# Side-chain swaps in a nanobody against an archaeal ACT domain protein

The target is an ACT domain-containing protein from Archaea.

Target sequence: MKTVTIVTEDRVGLLADVSGILGDNRINISSISAEAHGKTSVLNIVTDNPAKAKAVLKKAGYDVSDFEMVVVRLKNKAGELARFTRELAENGVDIRNAYQFPADRGEAVFGFETSNVPKAKKVVASFS

Starting nanobody, numbered sequentially along the chain: EVQLVESGGGLVQAGGSLRLSCVASGITISTYLMAWYRQPPGNERDWVATIWRSLKLYADSVKGRFTVSRDNAKNTLYLQMNSLEPEDTATYYCWDDRNDIWGQGTLVTVSS

Here is the predicted structure of the unmutated complex.
Amino acid sequence: MKTVTIVTEDRVGLLADVSGILGDNRINISSISAEAHGKTSVLNIVTDNPAKAKAVLKKAGYDVSDFEMVVVRLKNKAGELARFTRELAENGVDIRNAYQFPADRGEAVFGFETSNVPKAKKVVASFS
Amino acid sequence: EVQLVESGGGLVQAGGSLRLSCVASGITISTYLMAWYRQPPGNERDWVATIWRSLKLYADSVKGRFTVSRDNAKNTLYLQMNSLEPEDTATYYCWDDRNDIWGQGTLVTVSS
């Protein structure tokens, strides 16, 4: 699973324009963040169609990339997220962003943007 | 502590090229948003370029002429400046967004 990321000049109406383009192309946004960094704005978008989102935003003139997320399915009980994120830290994996997705009752599904995707995938594979 | 040290400035004739370097310590530049700014004589500091992971952004005045890049092994941010013009004369600063830290600057003078 991937996030779609835009880096562009910060301006009034940026989020409205980006979300409007995605809406006009019938792309659902599951999560969006917008952060100002001096004159620069960084938008992170989680969507049901990241390939289409990337394509339409590039066509609109934005510099767009996607970044891989590591997806984990956890039991929806106290302490499971803490236990998993501690295992990532013990393996030297830094978490840059975390997203929670809809899941069946009794489950919690998370996506993590990490400093080391291969190592994070190994942690996921060995987690029980 | 976080420190940023710029170098590579100097006197260059119009149409020339320079490469600026910003060596970082106390941070790993590959994980942070980094930027170049410049301060022309008697003016305020202007944004030049930003690098975030694989993404790059440039001010309109330098687009096509300047390239920002980094060498993660050397923990160094670069600004390659081509087709320099007298209006590019300024002190150039690198900036670490997360800690809001600036280098001391390196002076670029472009003569006609």
């Amino acid at each position: 699973m991937k996030t779609v990321t835009i880096v562009t000049e910060d301006r009034v109406g940026l989020l409205a324009d980006v979300s409007g383009i995605l809406g006009d192309n019938r792309i659902n946004i599951s999560s969006i963040s917008a952060e100002a960094h001096g004159k620069t704005s960084v938008l992170n978008i989680v969507t049901d169609n990241p390939a289409k989102a990337k394509a339409v935003l590039k066509k609109a003139g934005y510099d767009v990339s996607d970044f891989e997320m590591v997806v984990v399915r956890l039991k929806n009980k106290a302490g499971e997220l803490a236990r998993f994120t501690r295992e990532l830290a013990e393996n030297g994996v830094d978490i840059r962003n975390a997203y929670q997705f809809p899941a069946d009752r009794g489950e919690a599904v998370f996506g993590f943007e990490t400093s080391n995707v291969p190592k994070a995938k190994k942690v996921v594979a060995s987690f029980s | 502590e976080v420190q940023l040290v710029e170098s590579g400035g100097g006197l260059v004739q119009a149409g020339g090229s320079l490469r600026l370097s910003c060596v970082a310590s106390g941070i790993t530049i590959s994980t942070y948003l980094m930027a170049w700014y410049r301060q022309p004589p008697g003016n305020e500091r202007d944004w030049v370029a930003t690098i975030w992971r694989s993404l790059k952004l440039y001010a309109d005045s330098v687009k096509g002429r300047f390239t920002v890049s980094r060498d993660n092994a050397k923990n160094t941010l670069y600004l390659q400046m081509n087709s320099l013009e007298p209006e590019d004369t300024a002190t150039y600063y690198c900036w670490d967004d997360r800690n809001d830290i600036w280098g001391q600057g390196t002076l670029v003078t472009v003569s006609s």

All structures and binding outcomes here were predicted by computer rather than measured.

## 1. W52L

The binder's Trp52, in CDR2, rested against target Val7 and Val42. Following W52L, the binder was predicted to bind more weakly than the starting design, which stayed the baseline. The variant could not be placed reliably. Leucine may have given up hydrophobic contact without offering another interaction in return.

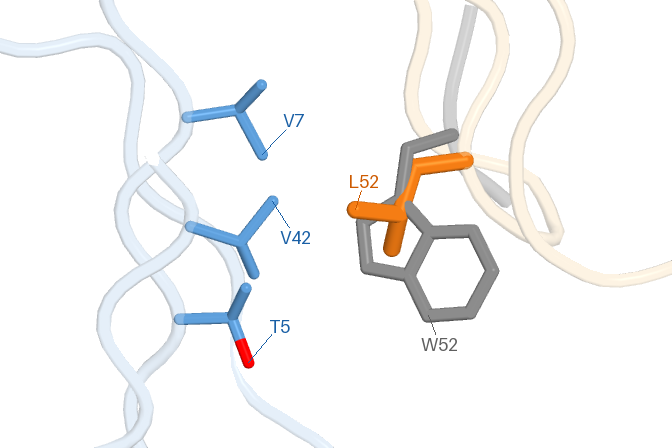
W52L near target Thr5, Val7 and Val42, with the old side chain gray, the new one orange and target residues blue. Throughout, dashed lines are the polar contacts of just the one model drawn; the discussion ignores those that don't recur across predictions.

## 2. L33H/L55I/D97S

Binder Leu33 (CDR1) and Asp97 (CDR3) both touched target His37, the aspartate with a hydrogen bond. Binder Leu55 (CDR2) lay across target Thr5, Val7, Asp63, Val64, Ser65 and Phe67. In the modelled complex, this combination strongly reduced affinity. Its pose was uncertain. Disturbing two partners of His37 could explain the loss, but no swap was tested separately.

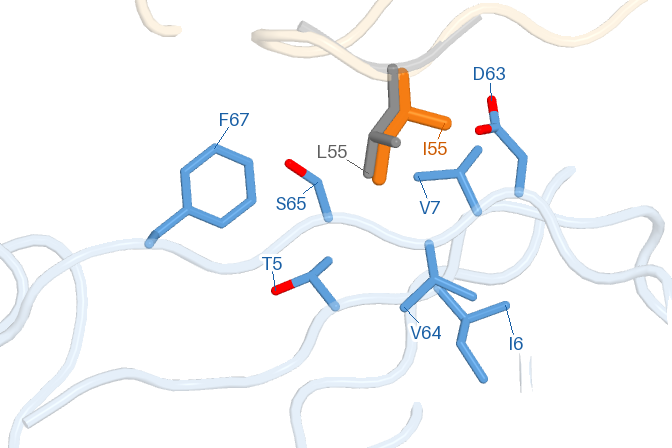
L55I overlaid on the earlier pose, near target Thr5, Val7 and Phe67.

## 3. L55M

This variant changed only binder Leu55, on the target strand surface around Val7 and Phe67. The predicted verdict on L55M was affinity-enhancing, and it became the baseline. Methionine kept all of leucine's partners, and binder Trp52 now reached target Phe67 too. A flexible, unbranched side chain probably let the loop settle more comfortably while keeping the patch covered.

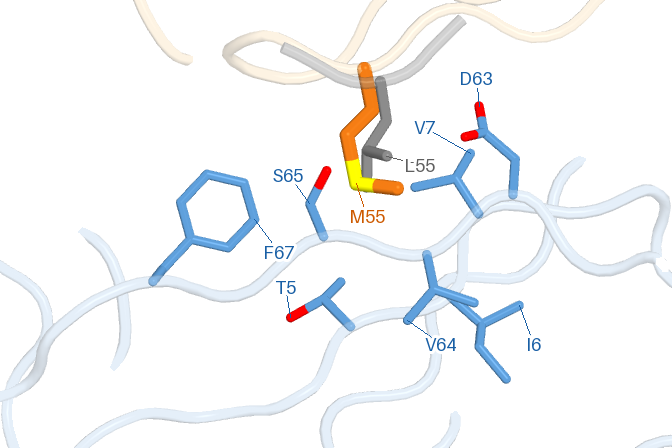
L55M beside target Thr5, Val7, Val64 and Phe67.

## 4. L33F/L57Q/D97E

Binder Leu33 and Asp97 met target His37, while binder Leu57 (CDR2) leaned on target Val7, Thr8 and Glu9. L33F/L57Q/D97E weakened predicted binding relative to the L55M baseline. No dependable complex emerged. All three replacements are larger, so crowding is plausible, and glutamate's extra carbon may have misplaced the hydrogen bond to His37.

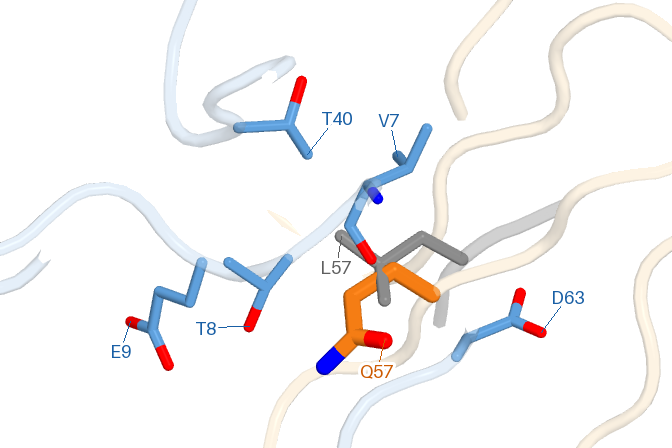
L57Q near target Val7, Thr8 and Glu9.

## 5. T31N

Binder Thr31, in CDR1, only grazed target Arg96. Once T31N was introduced, the nanobody was predicted to be neither appreciably tighter nor weaker, and the baseline stood. Asparagine brushed target Arg96 and Ser115. Trading one small polar side chain for another at the rim apparently changed little.

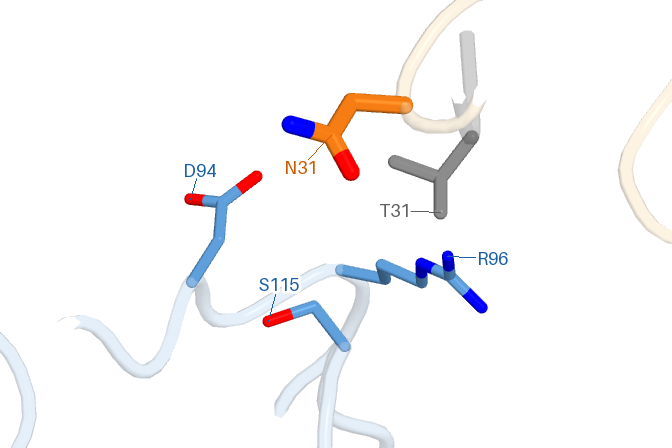
T31N near target Asp94, Arg96 and Ser115.

## 6. T31N/L33F/L57F

Here T31N was joined by swaps at binder Leu33, against target His37, and binder Leu57, against target Val7, Thr8 and Glu9. Following these changes, the binder was expected to bind far more weakly. Its position on the target was unresolved. Since T31N alone was neutral, suspicion fell on the two bulky phenylalanines.

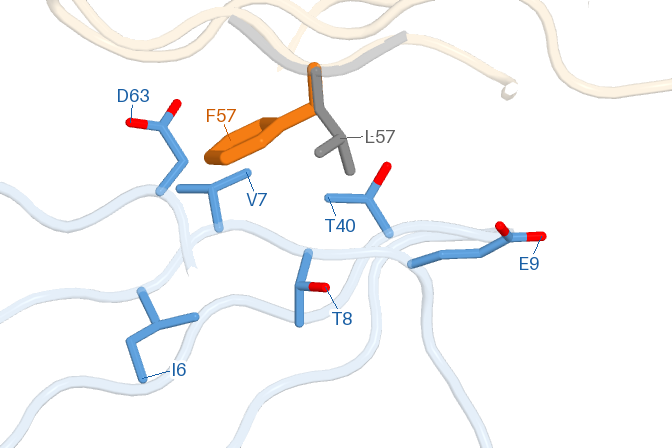
L57F overlaid on the earlier pose, near target Val7, Thr8 and Glu9.

## 7. L57F

This time binder Leu57 was replaced alone, beside target Val7, Thr8 and Glu9. For the modelled complex, L57F was a strongly affinity-reducing change. The variant found no convincing placement. This swap was therefore damaging by itself, probably because a rigid ring needs more room than the target strand leaves here.

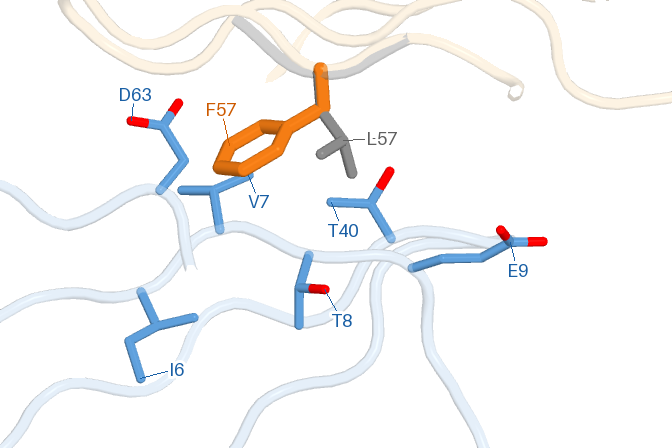
The single swap L57F on the earlier pose, beside target Val7, Glu9 and Thr40.

## 8. T50D/R53K/D97T

In the binder's CDR2, Thr50 hydrogen-bonded to target Thr40, and Arg53 touched target Phe67 and formed a salt bridge with Glu113, despite the like charge of target Arg96 nearby. Binder Asp97 bonded to target His37. The computed call for T50D/R53K/D97T was sharply affinity-reducing. No trustworthy pose remained. Several polar contacts were at risk together, and lysine, though still positive, lacks arginine's flat, multi-donor tip.

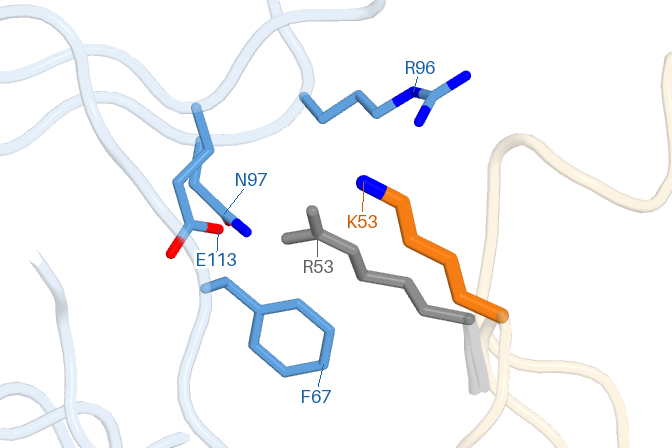
R53K overlaid on the earlier pose, near target Phe67, Arg96 and Glu113.

## 9. L33R

Binder Leu33 provided a compact nonpolar contact with target His37. L33R greatly weakened predicted binding and left the binding mode uncertain. A long, charged side chain may be hard to accommodate here, since burying it would cost both space and contact with water.

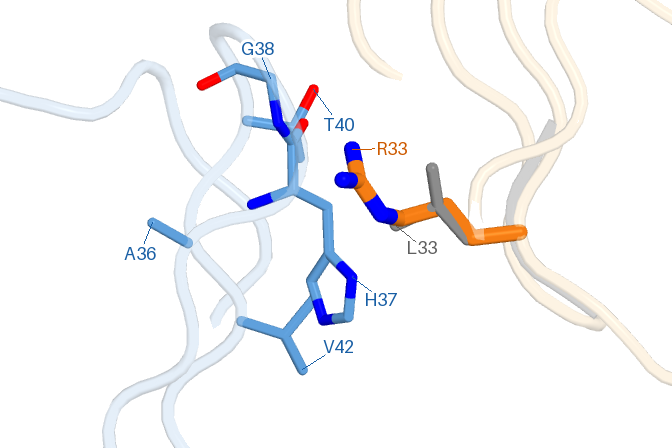
L33R overlaid on the earlier pose, near target His37, Thr40 and Val42.

## 10. M55I/K56T/L57T

Three consecutive CDR2 residues changed. Binder Met55 covered the target patch around Val7 and Phe67, Lys56 skimmed target Asp63, and Leu57 touched target Val7, Thr8 and Glu9. With M55I/K56T/L57T introduced, the nanobody became a tighter binder in the prediction, and this was the new baseline.

Binder Ile55 kept methionine's partners except target Val64, and Thr56 still only skimmed Asp63. Binder Thr57 let go of Glu9 but gained a hydrogen bond to Asp63, while binder Trp52 lost contact with target Thr5 and Phe67. The new bond is an attractive explanation, since threonine offers a hydroxyl to the acid and a methyl for nonpolar contact, but the swaps were not separated.

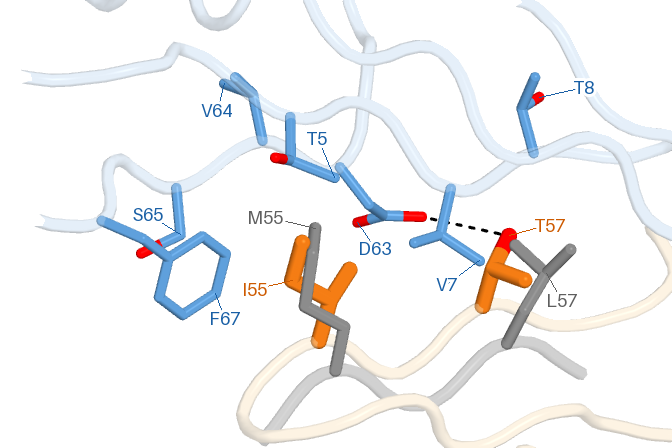
M55I and L57T beside target Val7, Thr8, Asp63 and Phe67.

## 11. L33R/T57Y/D97F

Binder Leu33 and Asp97 flanked target His37, and binder Thr57 held its bond to target Asp63. Following L33R/T57Y/D97F, predicted binding was much weaker, with no credible pose. L33R and a ring at position 57 had each been costly before, and phenylalanine cannot reproduce aspartate's hydrogen bond, so there were several possible causes.

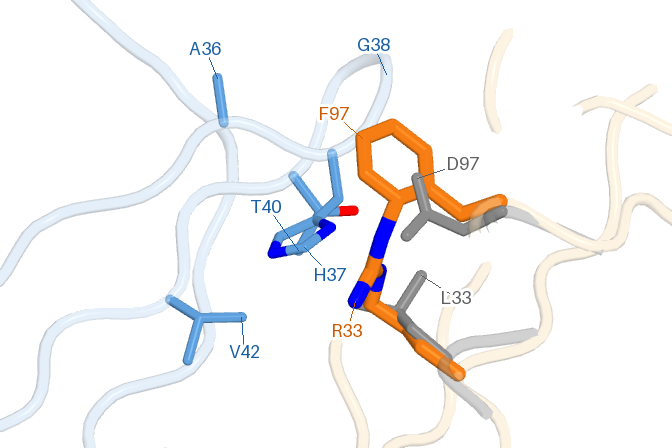
D97F and L33R overlaid on the earlier pose, around target His37.

## 12. L33I/R53N/D97N

Binder Leu33 and Asp97 again supplied contacts to target His37, while binder Arg53 lay against target Phe67 and Arg96 and paired with Glu113. In the computed complex, this variant lowered affinity a great deal. Its placement was doubtful. Losing the salt bridge is one likely contributor, though even the conservative swaps beside His37 may have mattered.

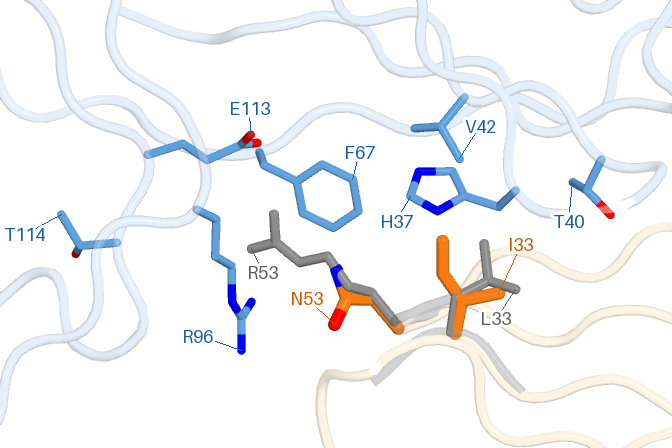
R53N and L33I overlaid on the earlier pose, near target His37, Phe67 and Glu113.

## 13. T28D/I29V/W52D

The binder's Thr28 and Ile29, in CDR1, had no consistent partners on the target, while its Trp52 sat against target Val7 and Val42. The prediction for T28D/I29V/W52D was strongly affinity-enhancing, and all three swaps entered the baseline.

Binder Asp52 gave up the valine contacts and formed a salt bridge with target Arg96, and framework Trp47 of the binder gained a hydrogen bond to target Thr40. Unlike leucine, aspartate could answer Arg96's charge, and it may also have eased the repulsion between that residue and binder Arg53. Binder Asp28 and Val29 stayed out of regular contact, but an indirect contribution through loop shape or charge cannot be excluded.

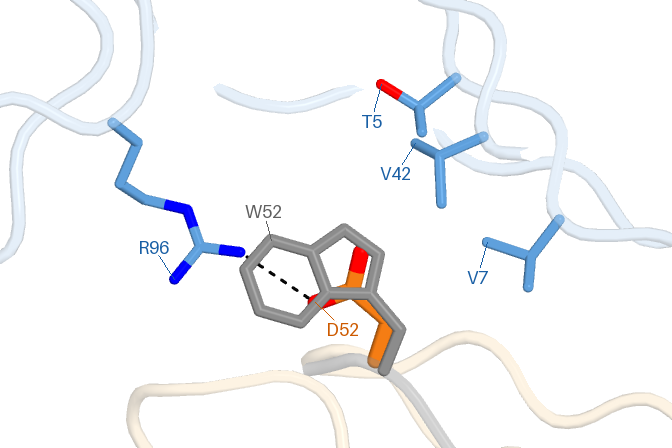
W52D with target Val7, Val42 and Arg96.

## 14. T31R/I55F/T57N

In this baseline, the backbone of binder Thr31 hydrogen-bonded to target Arg96. Binder Ile55 covered the target's Val7 and Phe67 patch, and binder Thr57 bonded to target Asp63. T31R/I55F/T57N severely weakened modelled binding. The complex was poorly defined. An added positive charge near Arg96, crowding at position 55 or altered bonding to Asp63 could each have contributed.

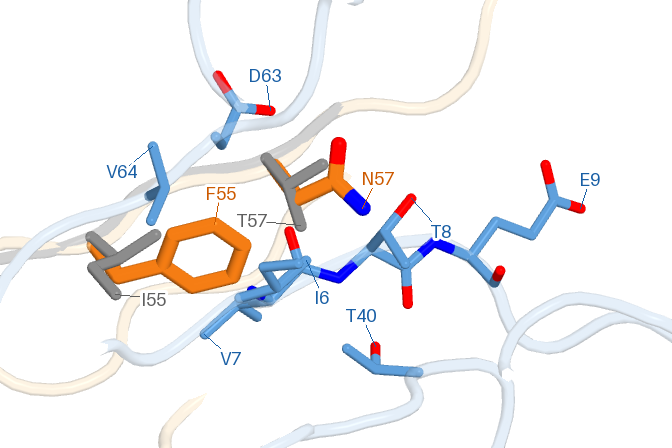
I55F and T57N overlaid on the earlier pose, near target Val7, Asp63 and Val64.

## 15. T31I/D52S/R98H

Binder Thr31 and Asp52 both engaged target Arg96, and binder Arg98, in CDR3, formed a salt bridge with target Asp94. Once T31I/D52S/R98H was introduced, the nanobody was predicted to be a far weaker binder. It had no reliable orientation. Serine is neutral and histidine mostly so, which suggests that both salt bridges were forfeited together.

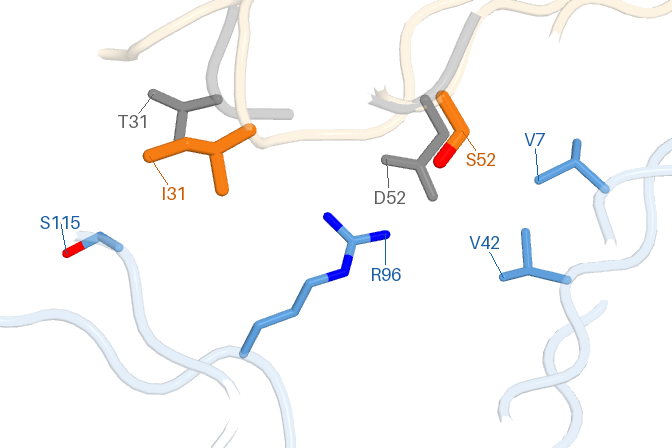
D52S and T31I near target Val42, Arg96 and Ser115.

## 16. T31N/L33D/I55L

Binder Thr31 met target Arg96 through its backbone, Leu33 touched target His37, and Ile55 spanned the target strands around Val7. Following T31N/L33D/I55L, the binder was computed to bind much more weakly, without a clear pose. Asn31 and Leu55 had been tolerated in earlier designs, so putting a charge in place of nonpolar Leu33 was the leading suspect.

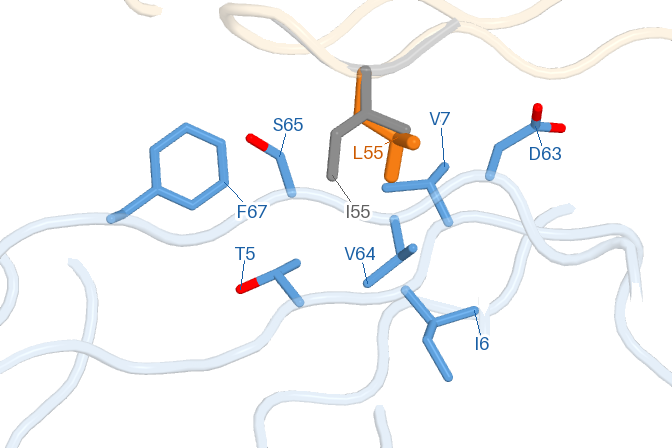
I55L overlaid on the earlier pose, near target Thr5, Val7 and Phe67.

## 17. S54W

Binder Ser54, in CDR2, made only glancing contact with target Ser65 and Phe67. For the predicted complex, S54W was a heavily affinity-reducing change. No firm placement was found. Serine's light contacts do not explain so large a loss, though tryptophan may have crowded the target or distorted the loop.

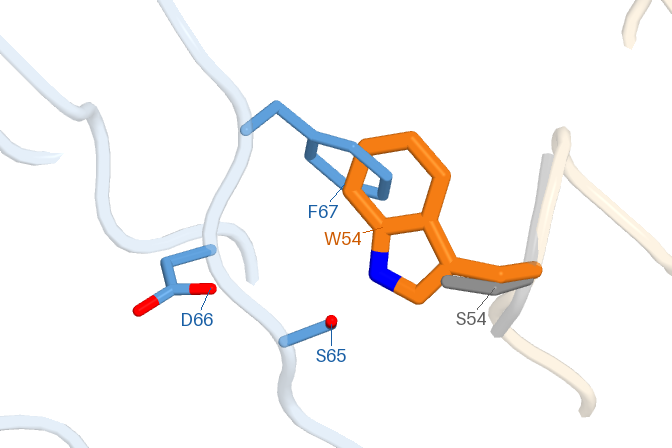
S54W overlaid on the earlier pose, beside target Ser65, Asp66 and Phe67.

## 18. Y32D/T50M/S54D

Binder Tyr32, in CDR1, hydrogen-bonded to target Asp94, binder Thr50 did the same with target Thr40, and binder Ser54 lay at the edge of target Ser65 and Phe67. The modelled verdict on Y32D/T50M/S54D was steeply affinity-reducing. The pose was again uncertain. The swaps removed both hydrogen-bonding hydroxyls and may have set one acid against another at Asp94, although their separate effects are unknown.

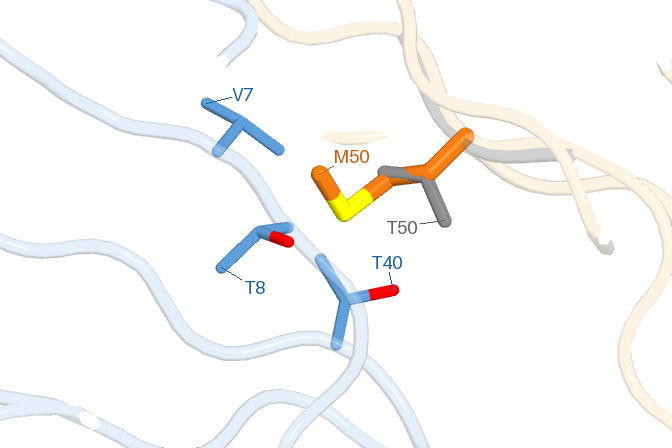
T50M overlaid on the earlier pose, near target Val7, Thr8 and Thr40.

## What the predictions favor for this target

The best design was variant 13, which differed from the start by T28D/I29V/W52D/L55I/K56T/L57T. It was predicted to bind far better than the starting nanobody, with a confidently modelled interface.

Final sequence: EVQLVESGGGLVQAGGSLRLSCVASGIDVSTYLMAWYRQPPGNERDWVATIDRSITTYADSVKGRFTVSRDNAKNTLYLQMNSLEPEDTATYYCWDDRNDIWGQGTLVTVSS

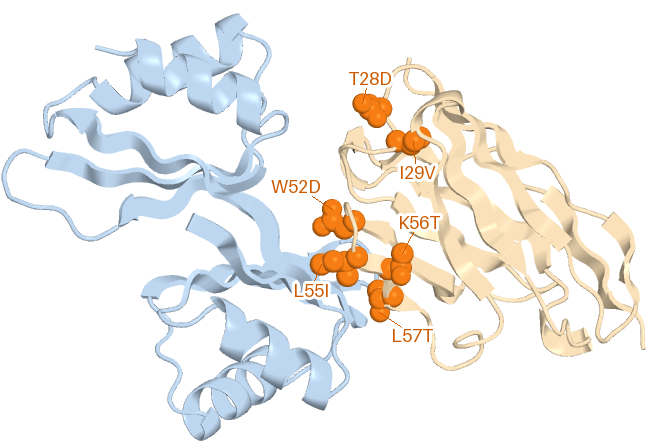
The final complex, with the target pale blue, the binder pale orange and side chains that differ from the start as orange spheres.

The predictions favored a CDR2 that combined modest hydrophobic bulk with well-placed polar groups. Binder position 55 suited an aliphatic side chain such as isoleucine or methionine over target Thr5, Val7 and Phe67. Small hydroxyl-bearing threonines at binder positions 50 and 57 reached target Thr40 and Asp63.

The target's charges were best met with their opposites: binder Asp52 for Arg96, Arg53 for Glu113 and Arg98 for Asp94, which also bonded to binder Tyr32. Target His37 was held by binder Leu33, Trp95 and Asp97, while the binder's framework Tyr37 and Trp47 lay against target Lys39. Much of the support for these side chains came from combined swaps or modelled contacts, so their individual importance remains an inference.

The clearest things to avoid, each costly in the predictions as a single swap, were arginine at binder position 33, phenylalanine at 57, tryptophan at 54 and, less severely, leucine in place of Trp52. Every variant that altered binder Leu33 or Asp97 fared worse, so the predictions favor keeping both beside target His37.